A tyrosine, flanked on its helix by an arginine and a phenylalanine, marked the modelled binding site on the target, a VapC family toxin from a type II toxin-antitoxin system of Alphaproteobacteria. The binder was a nanobody. All structures and binding effects here came from a model's predictions, and none was measured.

Target sequence: MSIAVLDSSAFLALVYGETGGEIVAERCRNGLMSTVNYSEVLTKQVERSQLGGAVTRYAKFLEIAIVDFDRELAEATAQLRRITRDRGLSFGDRACLALAIREKGYVLTADQAWKGLDVGCDIEMIR

Starting nanobody: QVQLQESGGGLVQPGGSLRLSCAASGTTLSIFGVGWYRQAPGKERELVASIISKSIKFYAESVEGRFTISRDNVKNTLYLQMNSLKPEDTAMYYCRDGPRDSWGQGTQVTVSS

Backbone model:
């Protein structure tokens, strides 16, 4: 039973009610999200004013743990550049992946750039 | 593609109840990601309640225990039962189908003595 680690696109699908958000909702209890990805989601909330604080409320309600991006994860994120460069995964994407690998979990994502990646953990597309 | 029409708003005294309806036409409401938002004058639109998965309904903290979201798939209609209304619940209430990114035009709820 693997722990779900959410990238920004998966959590945004949940918060904005996009297709696949229901999969995230059912999988994400006691899941994890890096503070890097959390900051990306909060940035979208600042840019869009439709949800007045909903990001924090959803994370608490669904018991998603927000995991600090520490030195170990920073080093792992850097190492992942070698095998993810072809797909154009961002810093935030690699931070998510590093956390998932460390925790022996899997990534939930809506971002098609992840599809079919062989990177040391399972990746589940929510749509 | 989907057209959403809210109804059931009105003027009500504090402590009162209203039931909002959102009738969908053109196509069937999405199964999940459907919900209610509200916007008071001068404030940002905020999420009030949503059906987010088969087992999970979300409620804003300010309405939890007082509001209940439900749906009738035969009537293709989303509902918001609003009990123990307070003046701070005064707002324009909007229905949304999230996957279709579609909004209704809103129905006004005014809670005043």
């Amino acid at each position: 039973m693997s722990i779900a680690v959410l990238d920004s696109s998966a959590f945004l699908a949940l918060v904005y009610g996009e297709t696949g958000g229901e999969i995230v909702a059912e999988r994400c209890r006691n899941g994890l999200m890096s503070t890097v990805n959390y900051s990306e989601v909060l940035t979208k909330q600042v840019e869009r004013s439709q949800l007045g604080g909903a990001v924090t409320r959803y994370a608490k309600f669904l018991e998603i743990a927000i995991v600090d991006f520490d030195r170990e994860l920073a080093e792992a994120t850097a190492q992942l550049r070698r095998i993810t460069r072809d797909r154009g995964l961002s810093f935030g994407d690699r931070a998510c992946l590093a956390l998932a690998i460390r925790e022996k979990g899997y990534v939930l994502t809506a971002d098609q750039a992840w599809k079919g990646l062989d990177v040391g953990c399972d990746i589940e597309m929510i749509r | 593609q989907v057209q959403l029409q809210e109804s059931g708003g009105g003027l009500v005294q504090p402590g009162g109840s209203l039931r909002l309806s959102c009738a969908a036409s053109g196509t069937t409401l999405s199964i999940f990601g459907v919900g209610w938002y509200r916007q008071a004058p001068g404030k940002e639109r905020e999420l009030v309640a949503s059906i987010i998965s088969k087992s999970i309904k979300f409620y804003a903290e300010s309405v939890e225990g007082r509001f209940t979201i439900s749906r009738d798939n035969v009537k293709n209609t989303l509902y918001l039962q609003m009990n123990s209304l307070k003046p701070e619940d005064t707002a324009m209430y909007y229905c949304r189908d999230g996957p279709r990114d579609s909004w209704g035009q809103g129905t006004q709820v005014t809670v005043s003595s």

Numbering is sequential along each chain and follows no antibody scheme. Substitutions were always in the nanobody, and each design was built on and compared with the current lead, the best design so far.

## Design 1

Ser50Asp + Phe58Pro + Tyr59Asn altered CDR2. Ser50 had grazed target Tyr58, Phe58 had rested on target Arg57 and Tyr58, and the Tyr59 backbone had hydrogen-bonded to that arginine. The design came out far behind in the prediction. No reliable pose emerged; losing the Phe58 ring was one plausible cause.

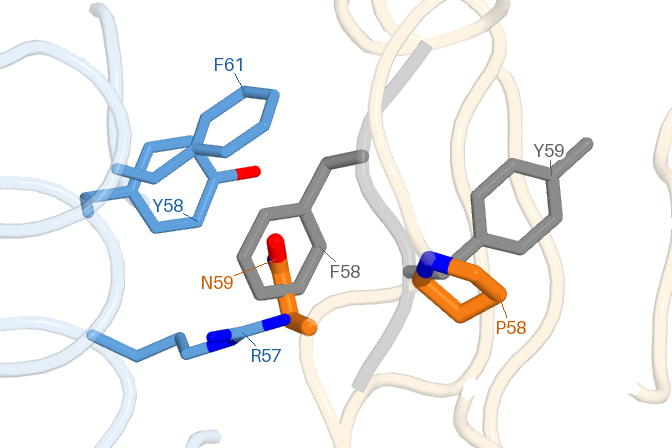
Phe58Pro + Tyr59Asn laid onto the earlier pose, with old side chains gray, new ones orange and target Arg57, Tyr58 and Phe61 blue. The close-ups each come from a single predicted structure, whose polar contacts are dashed; the discussion ignores those that don't recur across predictions.

## Design 2

Ile56Phe + Tyr59Arg replaced an isoleucine touching target Ala25 and Phe61, and the tyrosine whose backbone bonded to target Arg57. The pair was predicted to be harmless but no improvement, and was dropped. Phe56 additionally reached target Glu26, while Arg59 had no lasting contact, so gains and losses may have cancelled.

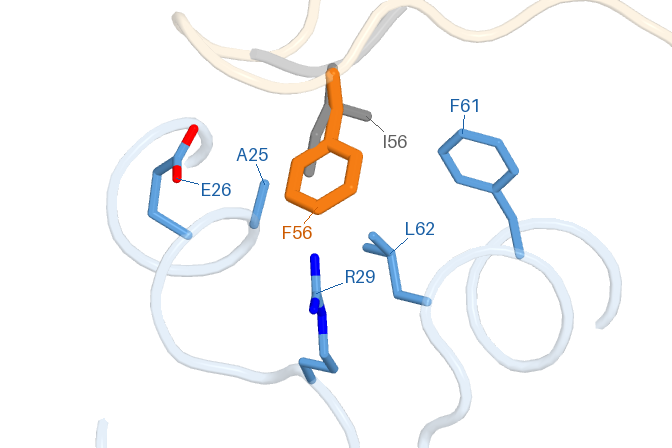
Ile56Phe among target Ala25, Glu26, Arg29, Phe61 and Leu62.

## Design 3

Ser55Thr added a methyl group to a CDR2 serine that hydrogen-bonded to target Glu26 through backbone and side chain. The prediction was essentially level, and serine stayed. Threonine made the same bonds, presumably because it retained a hydroxyl.

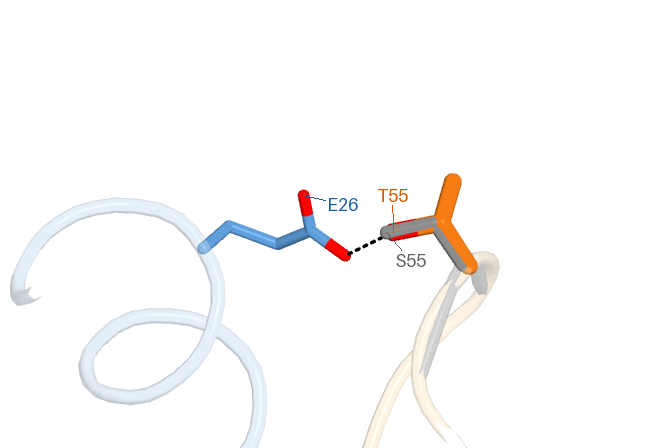
Ser55Thr beside target Glu26.

## Design 4

Ile56Thr put a smaller, polar residue where isoleucine had touched target Ala25 and Phe61. It was predicted to stabilize the complex, and this design became the current lead. Thr56 kept only the Phe61 contact. In the framework, Glu46 gained a salt bridge to target Arg57, while Leu47 gained a backbone hydrogen bond with target Gly52 and packing against target Ala54. The benefit may have come from these distant contacts.

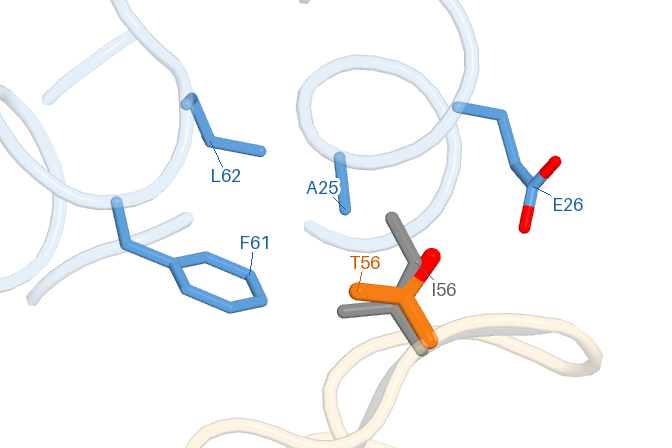
Ile56Thr near target Ala25, Glu26, Phe61 and Leu62.

## Design 5

Phe58Met exchanged the ring now lying against target Arg57, Tyr58 and Phe61 for a flexible chain. The predicted loss was large. Methionine touched the same residues, although binder Ser55 lost its backbone bond to target Glu26. A flat ring probably fitted this aromatic and arginine surface better than hydrophobic bulk alone.

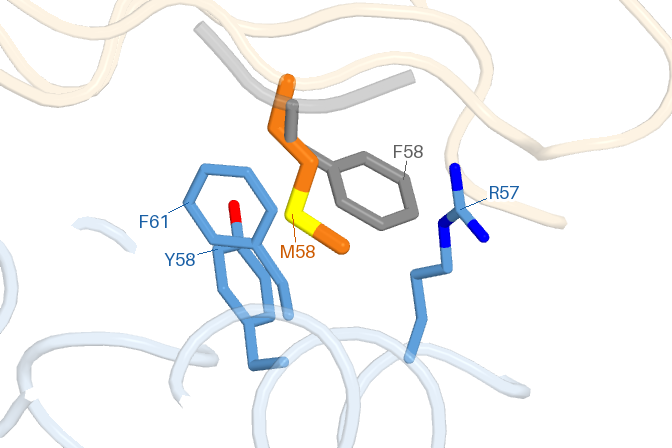
Phe58Met against target Arg57, Tyr58 and Phe61.

## Design 6

Ser53Pro + Ser55Thr + Asp101Asn changed both serines that hydrogen-bonded to target Glu26, along with a CDR3 aspartate lacking any stable contact. Ser53 had also touched target Glu22. The set was predicted to be very harmful, and the nanobody could not be placed reliably. Proline, which has no hydroxyl and restricts the backbone, was a likely but unisolated cause.

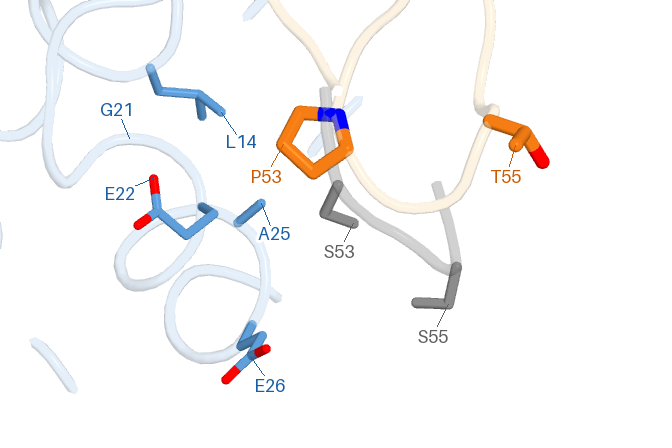
Ser53Pro + Ser55Thr near target Glu22, Ala25 and Glu26.

## Design 7

Phe58Asn put a small amide in place of the ring contacting target Arg57, Tyr58 and Phe61. It was predicted to destabilize the complex severely. No dependable pose remained. Together with the methionine result, this suggested that the position needed an aromatic side chain.

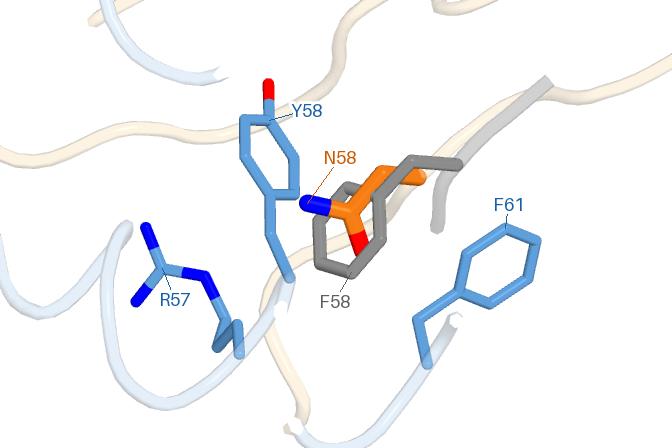
Phe58Asn with target Arg57, Tyr58 and Phe61.

## Design 8

Ser30Arg + Pro99Glu replaced a CDR1 serine with no persistent contact and a CDR3 proline resting on target Gly17. The design came out ahead in the prediction and became the current lead. Arg30 hydrogen-bonded to target Thr19. Glu99 engaged the same target loop, pairing backbones with Gly17, lying against Glu18 and bonding to the backbone and side chain of Thr19. Binder Tyr37, Arg96 and Trp103 also closed around target Leu51. The new polar network probably helped, though neither substitution was tested alone.

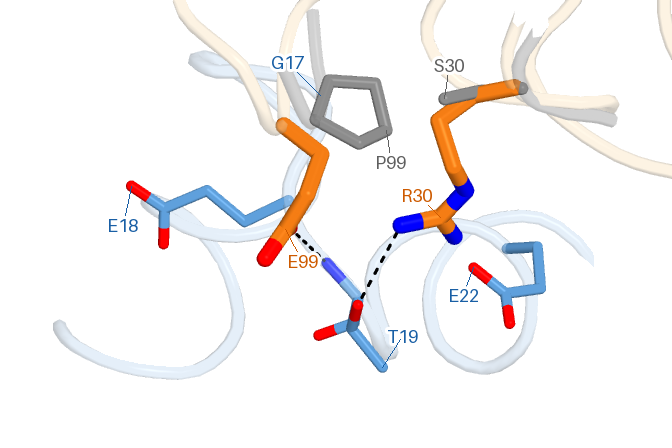
Ser30Arg + Pro99Glu beside target Gly17, Glu18, Thr19 and Glu22.

## Design 9

Thr56Ile restored the original residue where threonine touched target Phe61. The predicted effect was neutral, so threonine was retained. Isoleucine regained its contact with target Ala25. The earlier advantage of threonine apparently depended on the rest of the interface.

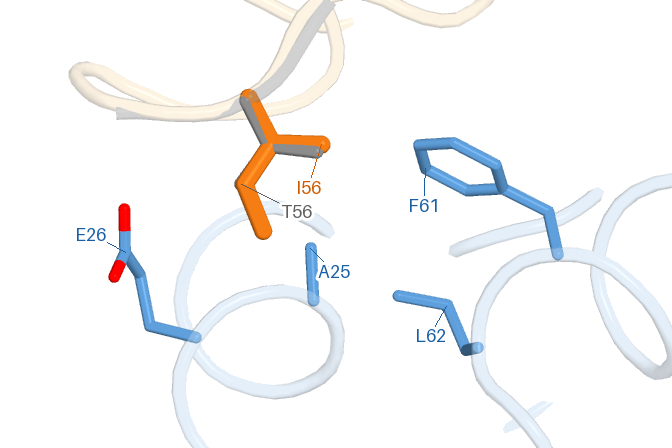
Thr56Ile near target Ala25, Glu26, Phe61 and Leu62.

## Design 10

Arg30Ala + Phe32Ser + Ser53Trp replaced the arginine bonded to target Thr19, a CDR1 ring on target Glu22, and the serine contacting target Glu22 and Glu26. A large predicted loss followed, with the pose left uncertain. Stripped CDR1 contacts, crowding by tryptophan, or both could have been responsible.

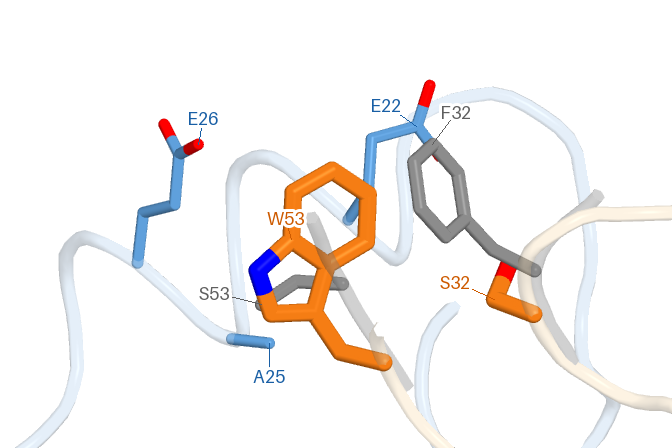
Phe32Ser + Ser53Trp near target Glu22, Ala25 and Glu26.

## Design 11

Ser50His + Phe58Met + Arg96Lys spanned CDR2 and CDR3. Ser50 had hydrogen-bonded to target Tyr58, and Phe58 had covered target Arg57, Tyr58 and Phe61. Arg96 had bonded to the target's Tyr16 backbone and touched its Leu51, close to its like-charged Arg48. The design fell far behind in the prediction. His50 and Met58 kept their partners, but Lys96 touched only target Gln50, the pose shifted, and binder Glu46 lost its salt bridge. Phe58Met, already costly alone, may have been enough to explain the loss.

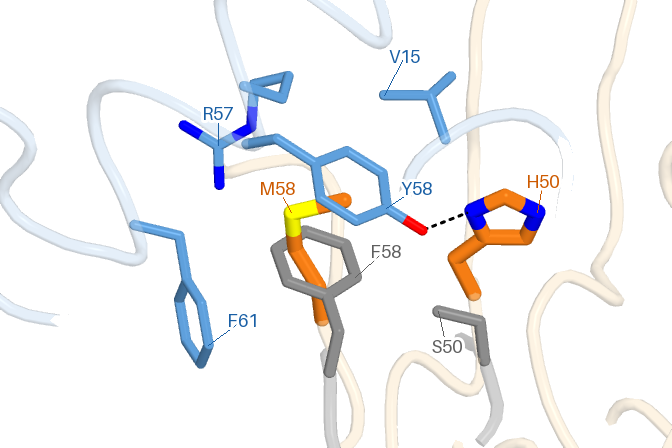
Ser50His + Phe58Met with target Val15, Arg57, Tyr58 and Phe61.

## Design 12

Phe32Tyr + Ile52Leu + Ser55Thr changed the ring on target Glu22, a CDR2 isoleucine among target Leu14, Ala25 and Tyr58, and a serine bonded to target Glu26. The combination was predicted to be helpful and became the current lead. Tyr32 stayed on Glu22, Leu52 kept Leu14 and Tyr58, and Thr55 only brushed Glu26. These sparser contacts did not explain the gain.

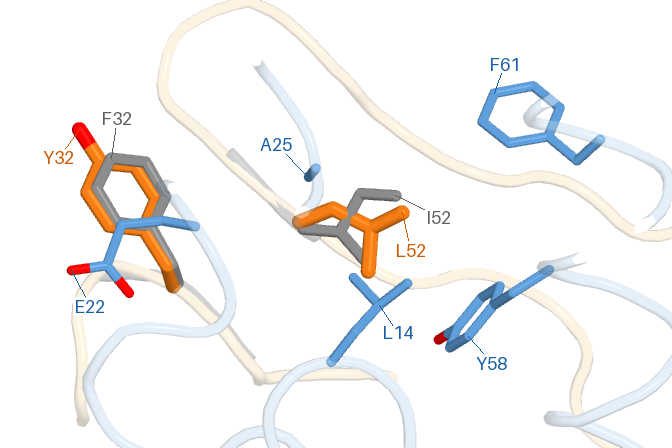
Phe32Tyr + Ile52Leu among target Leu14, Glu22, Ala25, Tyr58 and Phe61.

## Design 13

Ser50Arg + Ser53Thr + Phe58Gly replaced the serines bonded to target Tyr58 and Glu26, respectively, and the ring on target Arg57, Tyr58 and Phe61. This was predicted to destabilize the complex greatly, and no trustworthy pose was found. Removing the ring was a likely contributor, so little could be concluded about the serines.

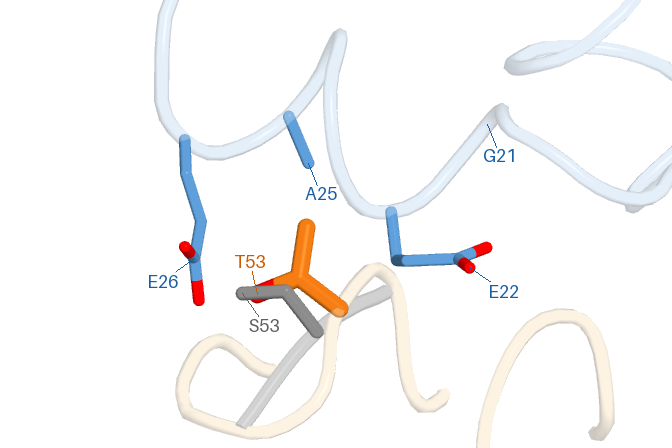
Ser53Thr laid onto the earlier pose, near target Gly21, Glu22, Ala25 and Glu26.

## Design 14

Leu52Lys + Thr55Pro changed the leucine against target Leu14 and Tyr58 and the threonine skimming target Glu26. The result was a heavy predicted loss, without a settled pose. Lysine may have brought charge into a hydrophobic patch, and proline may have distorted CDR2.

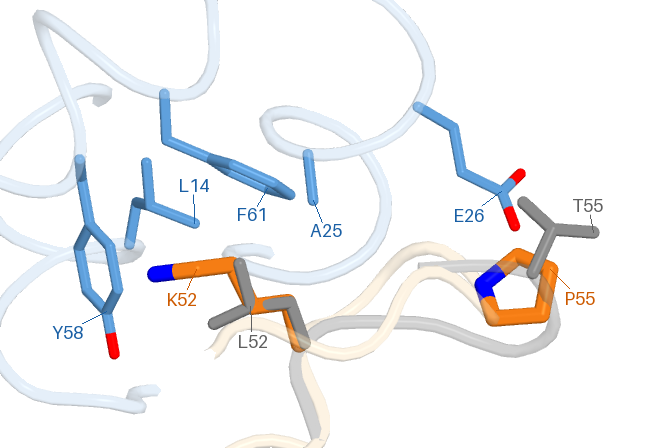
Leu52Lys + Thr55Pro laid onto the earlier pose, with target Leu14, Ala25, Glu26, Tyr58 and Phe61.

## Design 15

Thr28Ile + Ile31Pro + Lys57Ile altered two CDR1 residues without regular target contacts and a CDR2 lysine that grazed target Phe61. The design tied roughly with the current lead in the prediction and was not kept. The new residues were no more engaged than the old, which probably explained the tolerance.

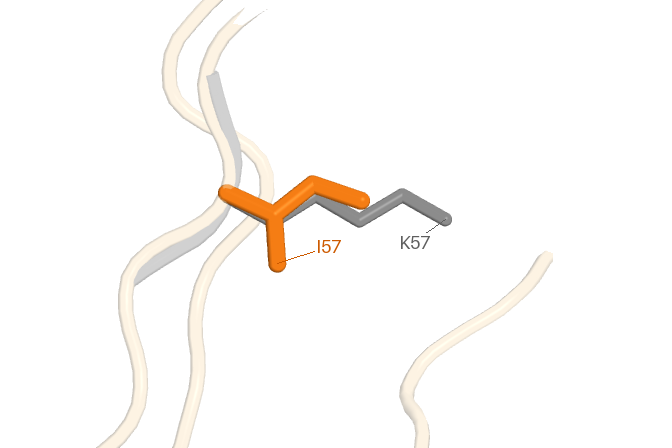
Lys57Ile, with no target residue close enough to draw.

## Design 16

Leu52Arg placed a long, charged side chain where leucine met target Leu14 and Tyr58. It was predicted to be strongly harmful. The pose was unresolved, as with lysine, supporting the inference that this patch suited a compact nonpolar residue.

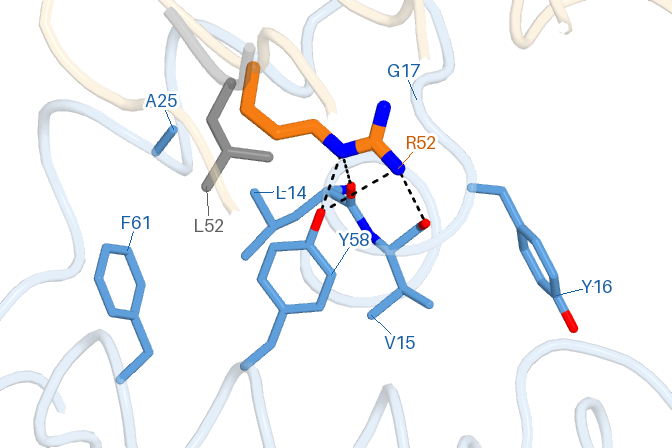
Leu52Arg with nearby target residues including Leu14, Ala25, Tyr58 and Phe61.

## Best design

Design 12 was the best overall and came out far ahead of the start in the prediction, with a confidently modelled interface. It carried Ser30Arg + Phe32Tyr + Ile52Leu + Ser55Thr + Ile56Thr + Pro99Glu.

Final nanobody: QVQLQESGGGLVQPGGSLRLSCAASGTTLRIYGVGWYRQAPGKERELVASILSKTTKFYAESVEGRFTISRDNVKNTLYLQMNSLKPEDTAMYYCRDGERDSWGQGTQVTVSS

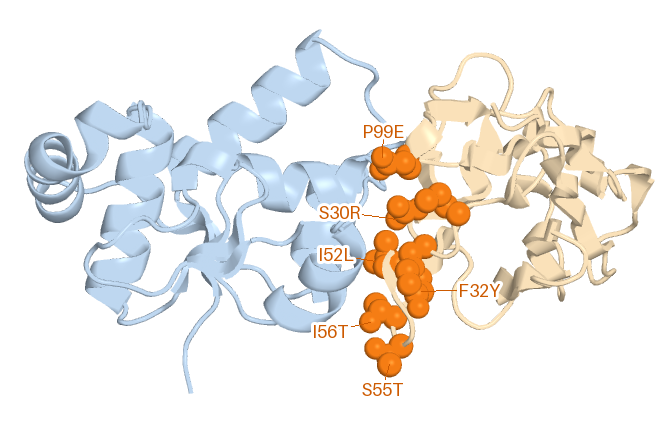
The final complex, with the target pale blue, the binder pale orange and side chains that differ from the start as orange spheres.

## What the predictions favored

The predictions favored a hydrophobic CDR2 core, with an aromatic Phe58 against target Arg57, Tyr58 and Phe61, and leucine or isoleucine at binder position 52 against target Leu14 and Tyr58. Beside it, the best design kept small hydroxyl residues, Ser50 and Ser53, bonded to target Tyr58 and Glu26, and a ring at position 32 on target Glu22. None of those three was changed alone.

At the rim, Arg30 and Glu99 were favored as a pair, hydrogen-bonding to the target loop from Gly17 to Thr19. Binder Glu46 and Glu61 formed salt bridges with target Arg57 and Lys60, while binder Tyr37, Leu47, Arg96 and Trp103 enclosed target Leu51 and Gly52. Binder positions 28, 31, 56 and 57 tolerated change, and position 55 accepted serine or threonine.

The predictions argued most clearly against removing the ring at binder position 58 or placing a long, positive side chain at 52. Prolines in CDR2 and bulky residues at 50 or 53 also looked risky, though they appeared only in combinations.